Student: Which surface does the binder cover? The target is a cupin domain-containing protein from the TACK group of archaea, and the binder is a nanobody.

Target sequence: MQVEKLFSSDKSIVLLNSNDRRIGIVLLKPGENVGFHGEGAFEEKLYILRGRGKVIIGDVEREFDEGEIVQINSCKHDVINCGNDILIYVYDCKVKH

Starting nanobody: EVQLLESGGGLVQPGGSLRLSCAASGRLFSNAVRAWFRQAPGKERELVSEITNVGITNYADSVKGRFTISRDNSKNTLYLQMNSLKPEDTAVYYCNANEGIGSSSIDYWGQGTLVTVSS

In silico complex, binder last:
Amino acid sequence: MQVEKLFSSDKSIVLLNSNDRRIGIVLLKPGENVGFHGEGAFEEKLYILRGRGKVIIGDVEREFDEGEIVQINSCKHDVINCGNDILIYVYDCKVKH
Amino acid sequence: EVQLLESGGGLVQPGGSLRLSCAASGRLFSNAVRAWFRQAPGKERELVSEITNVGITNYADSVKGRFTISRDNSKNTLYLQMNSLKPEDTAVYYCNANEGIGSSSIDYWGQGTLVTVSS
Repeated sequence: MQVEKLFSSDKSIVLLNSNDRRIGIVLLKPGENVGFHGEGAFEEKLYILRGRGKVIIGDVEREFDEGEIVQINSCKHDVINCGNDILIYVYDCKVKH
Repeated sequence: EVQLLESGGGLVQPGGSLRLSCAASGRLFSNAVRAWFRQAPGKERELVSEITNVGITNYADSVKGRFTISRDNSKNTLYLQMNSLKPEDTAVYYCNANEGIGSSSIDYWGQGTLVTVSS
């Protein structure tokens, strides 16, 4: 049996990384954001495990809460913790080549 | 700037072993996925093995059971233990680090180290 730490000094970890799929966990402190990302063709789901925040796509913002699933397809976007508690979500990104 | 430097390549007989090392310099984040790729003459570069920041590993079918990837975060170094080497393992081996989140990432590559398996 092997026990590992999920987080060390960074705000994300990677659970699966392959040519066509990346799955990971993100932790954002209040007011933190990931930064705009989302190159190429992909389908991505964010599973919101704790906290609340918003997704920004161009000029459009969309709020999300704990327990929701956010679908993001092939667009640059940012994710921001706009709440007062930590935001934890799992992302499952299917990359299209 | 992140720089990756491989070492440990060389000439070895079939059935032999080699241990490759890849030292990283610069500000490589601990969440980077680390990997070894190889490219044989006339072939495309292929994934040999990878290891996530939480120790989840993946191996190409052709090396499973013979190669072992590991990382030493205190030395910022990636290793590949290659046992039971075969002539078809002859290639230039490249160290890779992938920093990213979701669909976004940055790849860093080493210059490569040659492994020749020949009698």

Tutor: The region to follow is mostly β-strand, including target residues S12 to L15, R22 and Y91, with loops around D10 and H37. Numbering is sequential along each chain, not by an antibody scheme. All structures and changes in binding are computed, with no measurement to confirm them.

Student: The first round makes E50→Q + G102→E in the binder. Does that improve, impair or maintain binding?

Tutor: It likely improves it, and both edits stay. The starting design has no reliable pose to compare with. Now Q50 in CDR2 hydrogen-bonds to the backbone of target N17. In CDR3, the E102 backbone bonds to target R22, and the residue also bonds to H37, H77 and Y89. Those polar partners may offset the nearby negative charge of target E44, though neither edit can be credited alone.

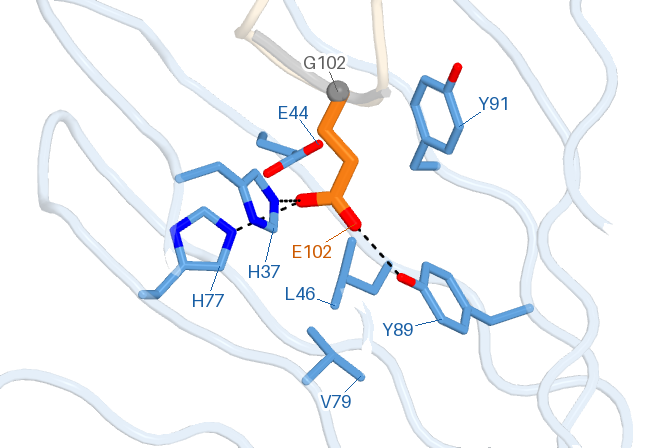
G102→E near target H37, E44, H77 and Y89, with the old side chain gray, the new one orange and target residues blue. Each close-up shows one of several predicted models, with close polar atoms joined by dashes; the text follows the consensus of the predictions, so the two can differ.

Student: Can you tell me whether I101→F raises affinity?

Tutor: Yes, predicted affinity rises, and F101 is kept. Isoleucine here in CDR3 rests against target V26, V34 and Y91. Phenylalanine retains those and reaches S12 and H37, so its flat ring probably fills this largely nonpolar pocket better. Binder S103 also gains a bond to the target's E39 backbone, while E102 loses its bond to Y89 and binder N53 loosens its contacts.

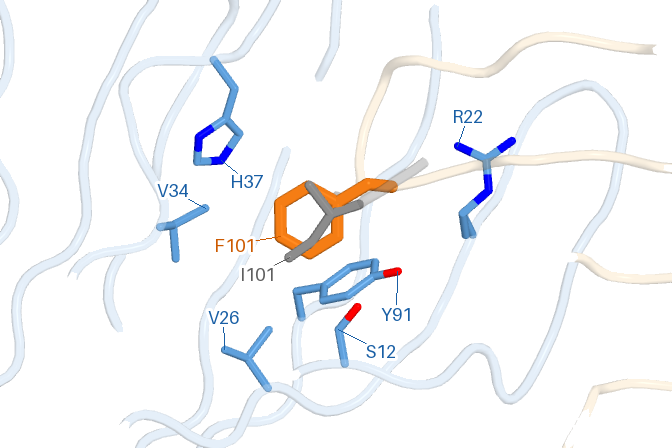
I101→F among target S12, V26, V34, H37 and Y91.

Student: Is T52→Y + S103→W + S104→Y an improvement or a regression over the best design so far?

Tutor: A large predicted regression, so the edits are dropped. Beforehand, T52 grazes target V14 and L15, S103 contacts E39 and F42, and the S104 backbone bonds to R22. Afterward, no dependable pose emerges. The aromatic rings may crowd the interface, but the culprit is unclear.

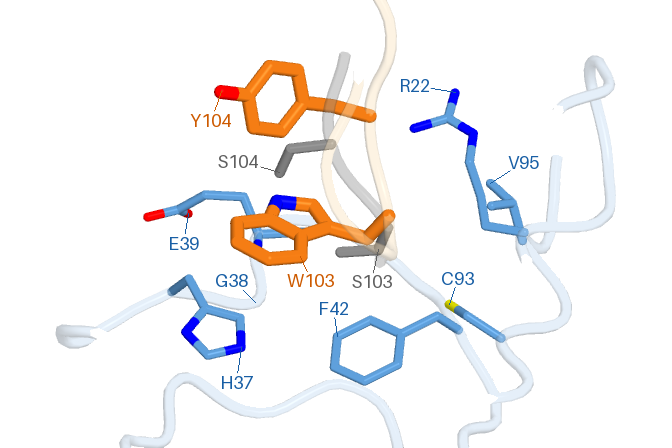
S103→W + S104→Y near target R22, E39 and F42.

Student: Say we put V54→I into CDR2. Gain, loss or no real change?

Tutor: A predicted gain, which carries forward. Both side chains lie against target I13, so no new partner explains it. Isoleucine's extra carbon may simply make a snugger hydrophobic contact.

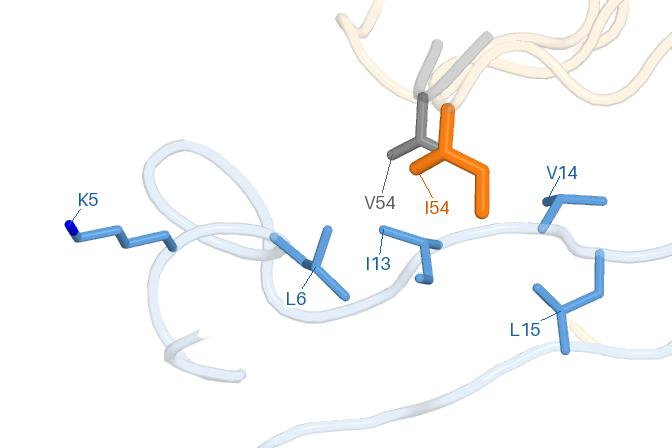
V54→I beside target L6 and I13.

Student: Would F29→R + N53→S + S104→R strengthen the grip?

Tutor: Yes, in the model, and all three are kept. In CDR1, F29 has no stable target contact, whereas R29 brushes D10. Position 53 stays marginal near target I13, and position 104 keeps its backbone bond to R22. Binder E102 gains a backbone bond to target Y91, while binder N31 loses a bond to S12. The arginines might suit nearby acidic residues, but no salt bridge appears and no single edit is isolated.

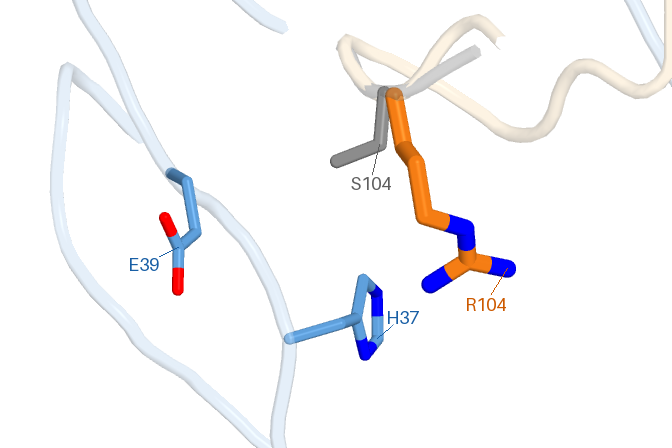
S104→R near target H37 and E39.

Student: What is your estimate for S30→R + Q50→E + G100→E?

Tutor: It likely impairs binding severely, so the best design so far stands. No reliable pose remains. The edits replace S30, which bonds to target D10, Q50, which bonds to the N17 backbone, and G100, which sits lightly against V14, R22 and Y91. Glutamate lacks glutamine's side-chain hydrogen-bond donor and needs far more room than glycine; either could matter.

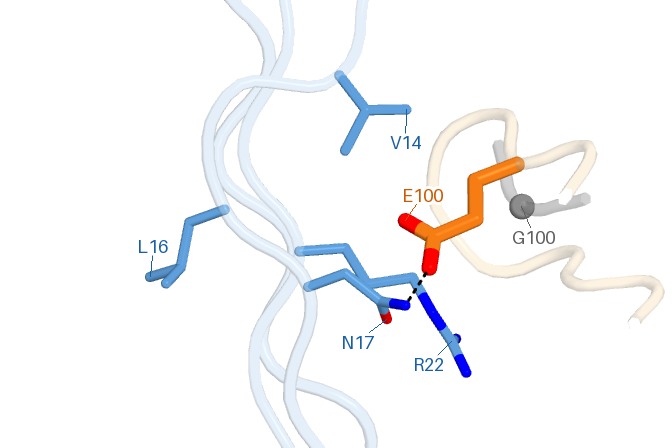
G100→E near target V14, N17 and R22.

Student: Does F101→R + E102→G improve affinity?

Tutor: No, predicted affinity drops sharply, the pose becomes uncertain, and the pair is rejected. A charged side chain replaces the ring between target V26, V34 and Y91, and glycine cannot supply glutamate's bonds to H37 and H77. Both plausibly hurt, but their shares are unknown.

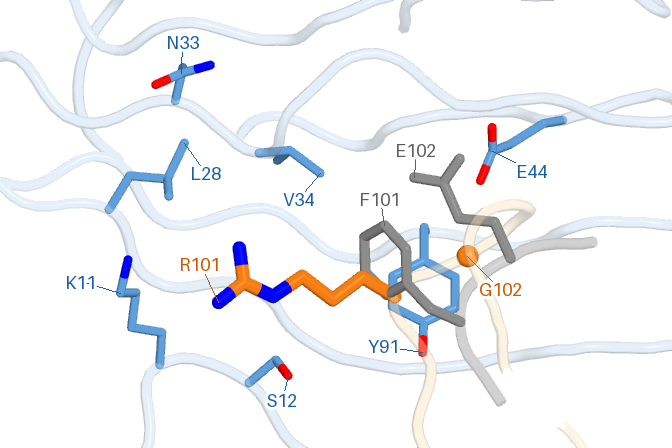
F101→R + E102→G near target S12, V34, E44 and Y91.

Student: How does N98→Y compare with the best design so far?

Tutor: It is a major regression in the model, and N98 stays. This CDR3 asparagine hydrogen-bonds to target R22. Tyrosine instead presses against V14, N17 and R22. Some contacts appear elsewhere, but binder V33 loses target N17, I56 loses L15, and E102 loses C93. The ring seems to shift the binder's seating, so touching more residues need not help.

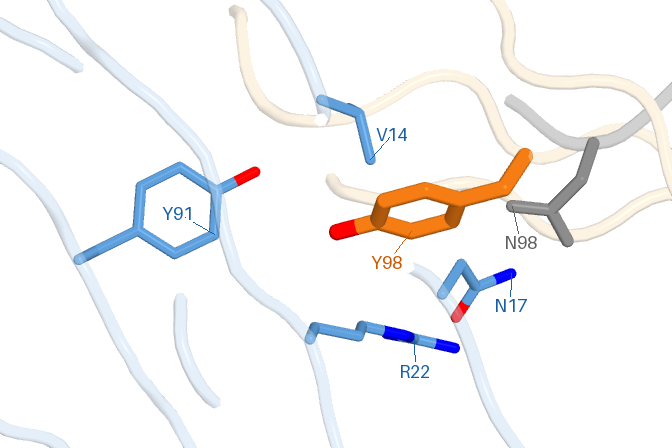
N98→Y beside target V14, N17 and R22.

Student: Suppose we make G100→A. Gain or loss?

Tutor: A predicted loss, so glycine stays. Where glycine only skims the target, alanine's methyl group leans on R22, and binder N98 and S105 both lose their hydrogen bonds to that arginine. CDR1 gains bonds to target S8 and D10, apparently too little to compensate for disturbing R22.

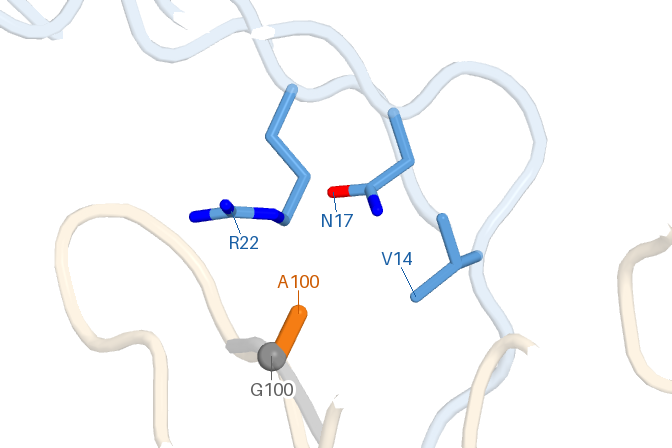
G100→A near target V14, N17 and R22.

Student: Would V33→Y tighten the hold?

Tutor: No, it is expected to weaken it greatly, and is discarded. Valine in CDR1 sits against target V14 and N17. Tyrosine adds L16, but binder Q50 and N98 lose their bonds to N17 and R22, and I56 leaves L15. The larger side chain probably props apart surfaces that otherwise fit.

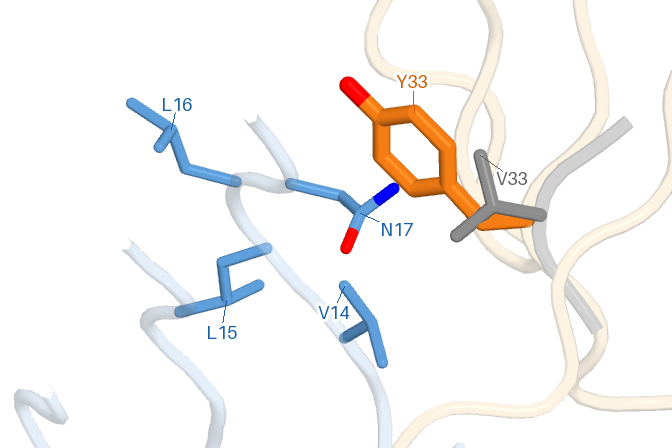
V33→Y along target V14, L15, L16 and N17.

Student: Is S103→K likely to improve, impair or maintain binding?

Tutor: Likely to impair it badly, so S103 remains. Serine bonds to the target's E39 backbone and touches F42. Lysine lies against F42 and C93 without that bond, and neighboring E102 loses its bond to target H77. Despite the acidic residues nearby, a short hydroxyl seems to fit better than a long, positive side chain.

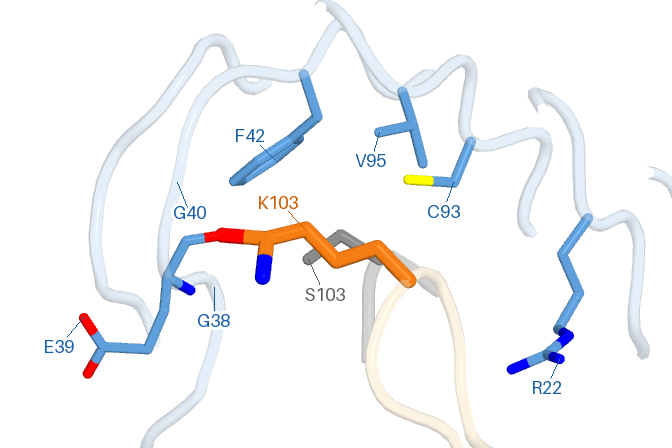
S103→K near target E39, F42 and C93.

Student: Does affinity go up with T52→I?

Tutor: No, computed affinity falls, and threonine is retained. In the best design so far, T52 rests on target V14. Isoleucine meets L15 instead, while binder I54 and I56 lose their contacts with I13 and L15. The extra bulk may push CDR2 out of place along this strand.

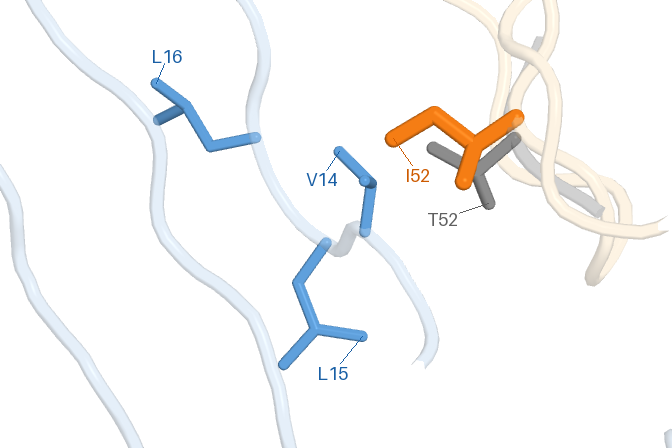
T52→I beside target V14, L15 and L16.

Student: Is G100→F an improvement or a regression?

Tutor: A steep predicted regression, also set aside. Glycine's light contact with target V14, R22 and Y91 gives way to no trustworthy pose at all. Together with the alanine result, this suggests little room for a side chain, or a loop shape that needs glycine's flexibility.

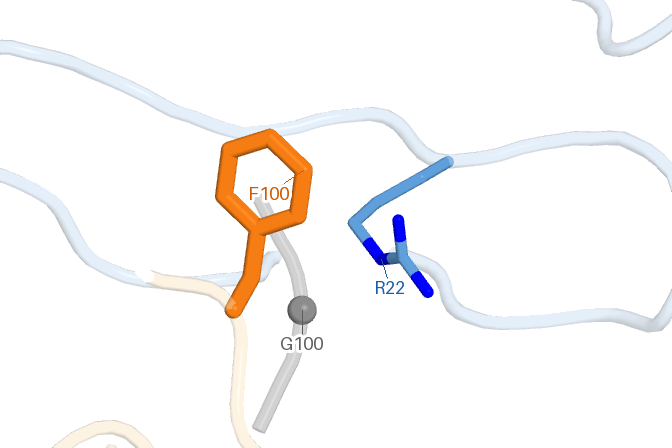
G100→F near target R22, with the variant laid onto the earlier design's pose.

Student: Say we introduce I54→D. Is there a gain, a loss or no real change?

Tutor: A modelled loss, so I54 stays. Isoleucine nestles against target I13, whereas aspartate hardly reaches I13 or L6. These nonpolar residues offer a carboxylate no partner, which fits the earlier preference for isoleucine over valine.

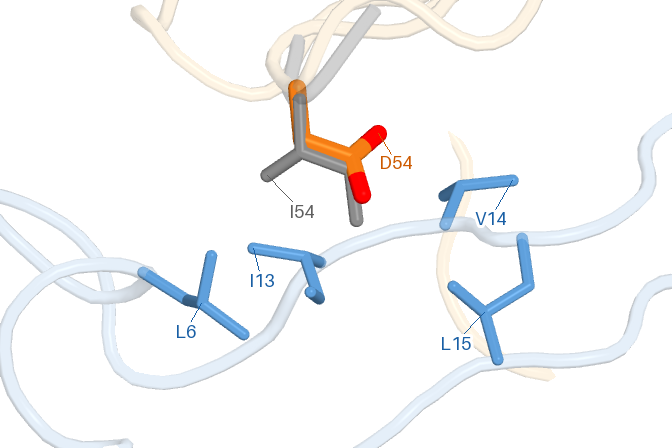
I54→D beside target L6 and I13.

Student: Would R29→Y + F101→W strengthen binding?

Tutor: No, the predicted grip is much weaker, and neither is adopted. Y29 gives up arginine's faint contact with target D10. W101 keeps V34 and Y91 but loses S12, V26 and H37. Binder E102 regains its bond to Y89 but leaves C93, and S103 loses its bond to E39. The pocket looks disturbed, though this round cannot separate the edits.

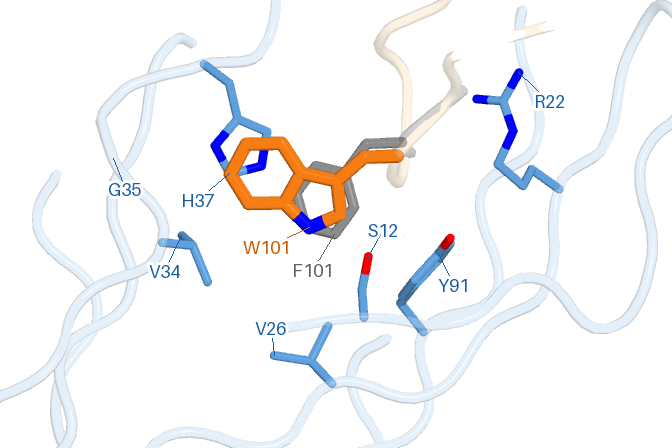
F101→W near target S12, V26, V34, H37 and Y91.

Student: What effect do you estimate for N31→T + I56→W + E102→K?

Tutor: It likely impairs binding heavily, so nothing carries forward. Beforehand, N31 contacts target D10 and the S12 backbone, I56 lies on L15, and E102 bonds to H37 and H77. The variant has no settled pose. Lysine might seem a match for target E44, but it cannot accept hydrogen bonds as glutamate does. Any of the edits could be responsible.

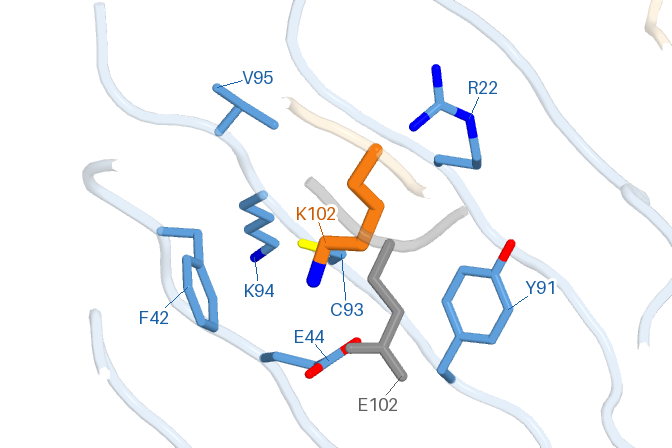
E102→K near target R22, E44, Y91 and C93, with the variant laid onto the earlier design's pose.

Student: Can you say whether S30→G + Q50→L + I56→E improves affinity?

Tutor: It doesn't; predicted affinity falls a long way, and the set is dropped. G30 loses serine's hydrogen bond to target D10, L50 cannot make glutamine's bond to the N17 backbone, and E56 abandons isoleucine's hydrophobic contact with L15. Each removes an interaction, so the cost may be shared.

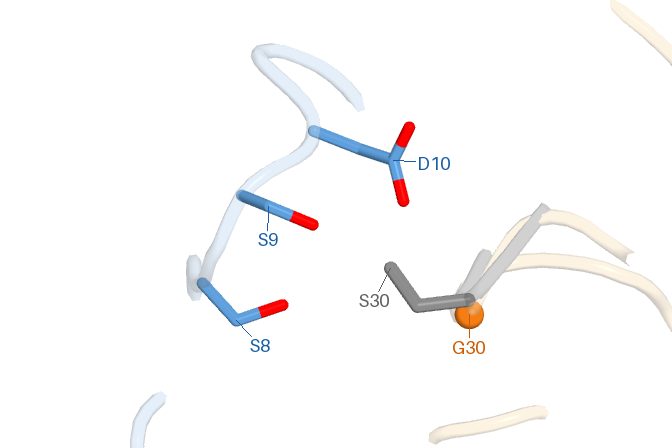
S30→G near target S8, S9 and D10.

Student: Is F101→W by itself better or worse than the best design so far?

Tutor: Far worse in the prediction, so F101 stays. Tryptophan contacts target V34, H37 and Y91 but misses S12 and V26, suggesting that its double ring cannot seat as phenylalanine does. This edit is enough for a large loss without R29→Y.

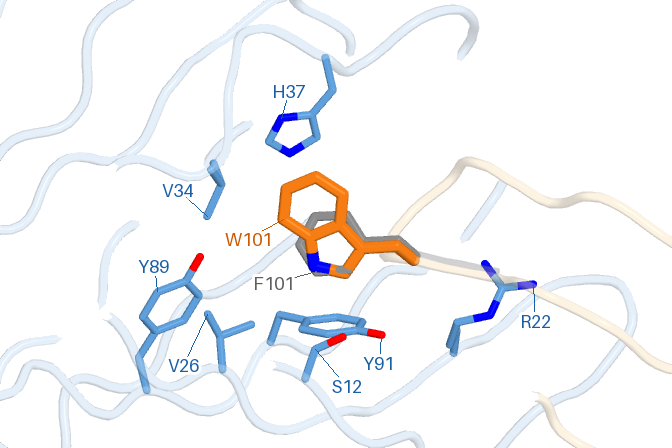
F101→W among target S12, V26, V34, H37 and Y91.

Student: Which design comes out best overall?

Tutor: The one from round five, carrying F29→R + E50→Q + N53→S + V54→I + I101→F + G102→E + S104→R. It has a confidently modelled interface and is predicted to bind far better than the start.

Final nanobody: EVQLLESGGGLVQPGGSLRLSCAASGRLRSNAVRAWFRQAPGKERELVSQITSIGITNYADSVKGRFTISRDNSKNTLYLQMNSLKPEDTAVYYCNANEGFESRSIDYWGQGTLVTVSS

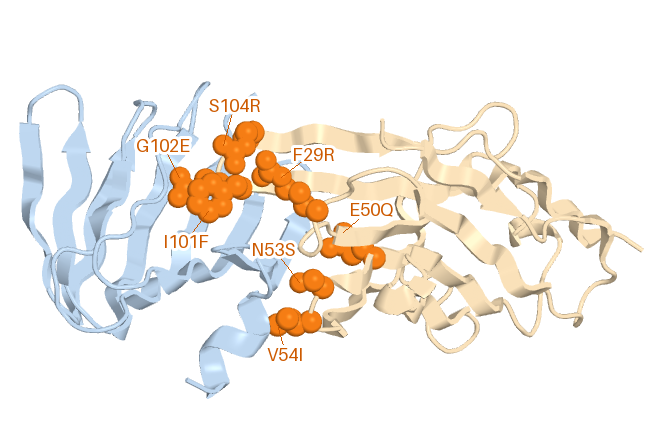
The whole final complex, with the target pale blue, the binder pale orange and side chains that differ from the start as orange spheres.

Student: So what does this target want from a binder?

Tutor: The predictions favor a closely fitted CDR3. Binder position 101 prefers phenylalanine to isoleucine or tryptophan in the pocket by target V26, V34 and Y91. E102 bonds to target H37 and H77, though it is never edited alone. Small, polar S103 meets the E39 backbone. Binder N98, S105 and the backbones of 102 and 104 hold target R22, with glycine at 100 apparently leaving them room.

Along the target strand, the predictions favor modest side chains: binder V33 and T52 against V14, and hydrophobic I54 and I56 against I13 and L15. Polar S30, N31 and Q50 bond to target D10, S12 and N17, although their separate importance is untested. They disfavor extra bulk at binder positions 33, 52, 98 and 100, aspartate at 54 and lysine at 103, and they warn against trading existing hydrogen bonds for more contact surface.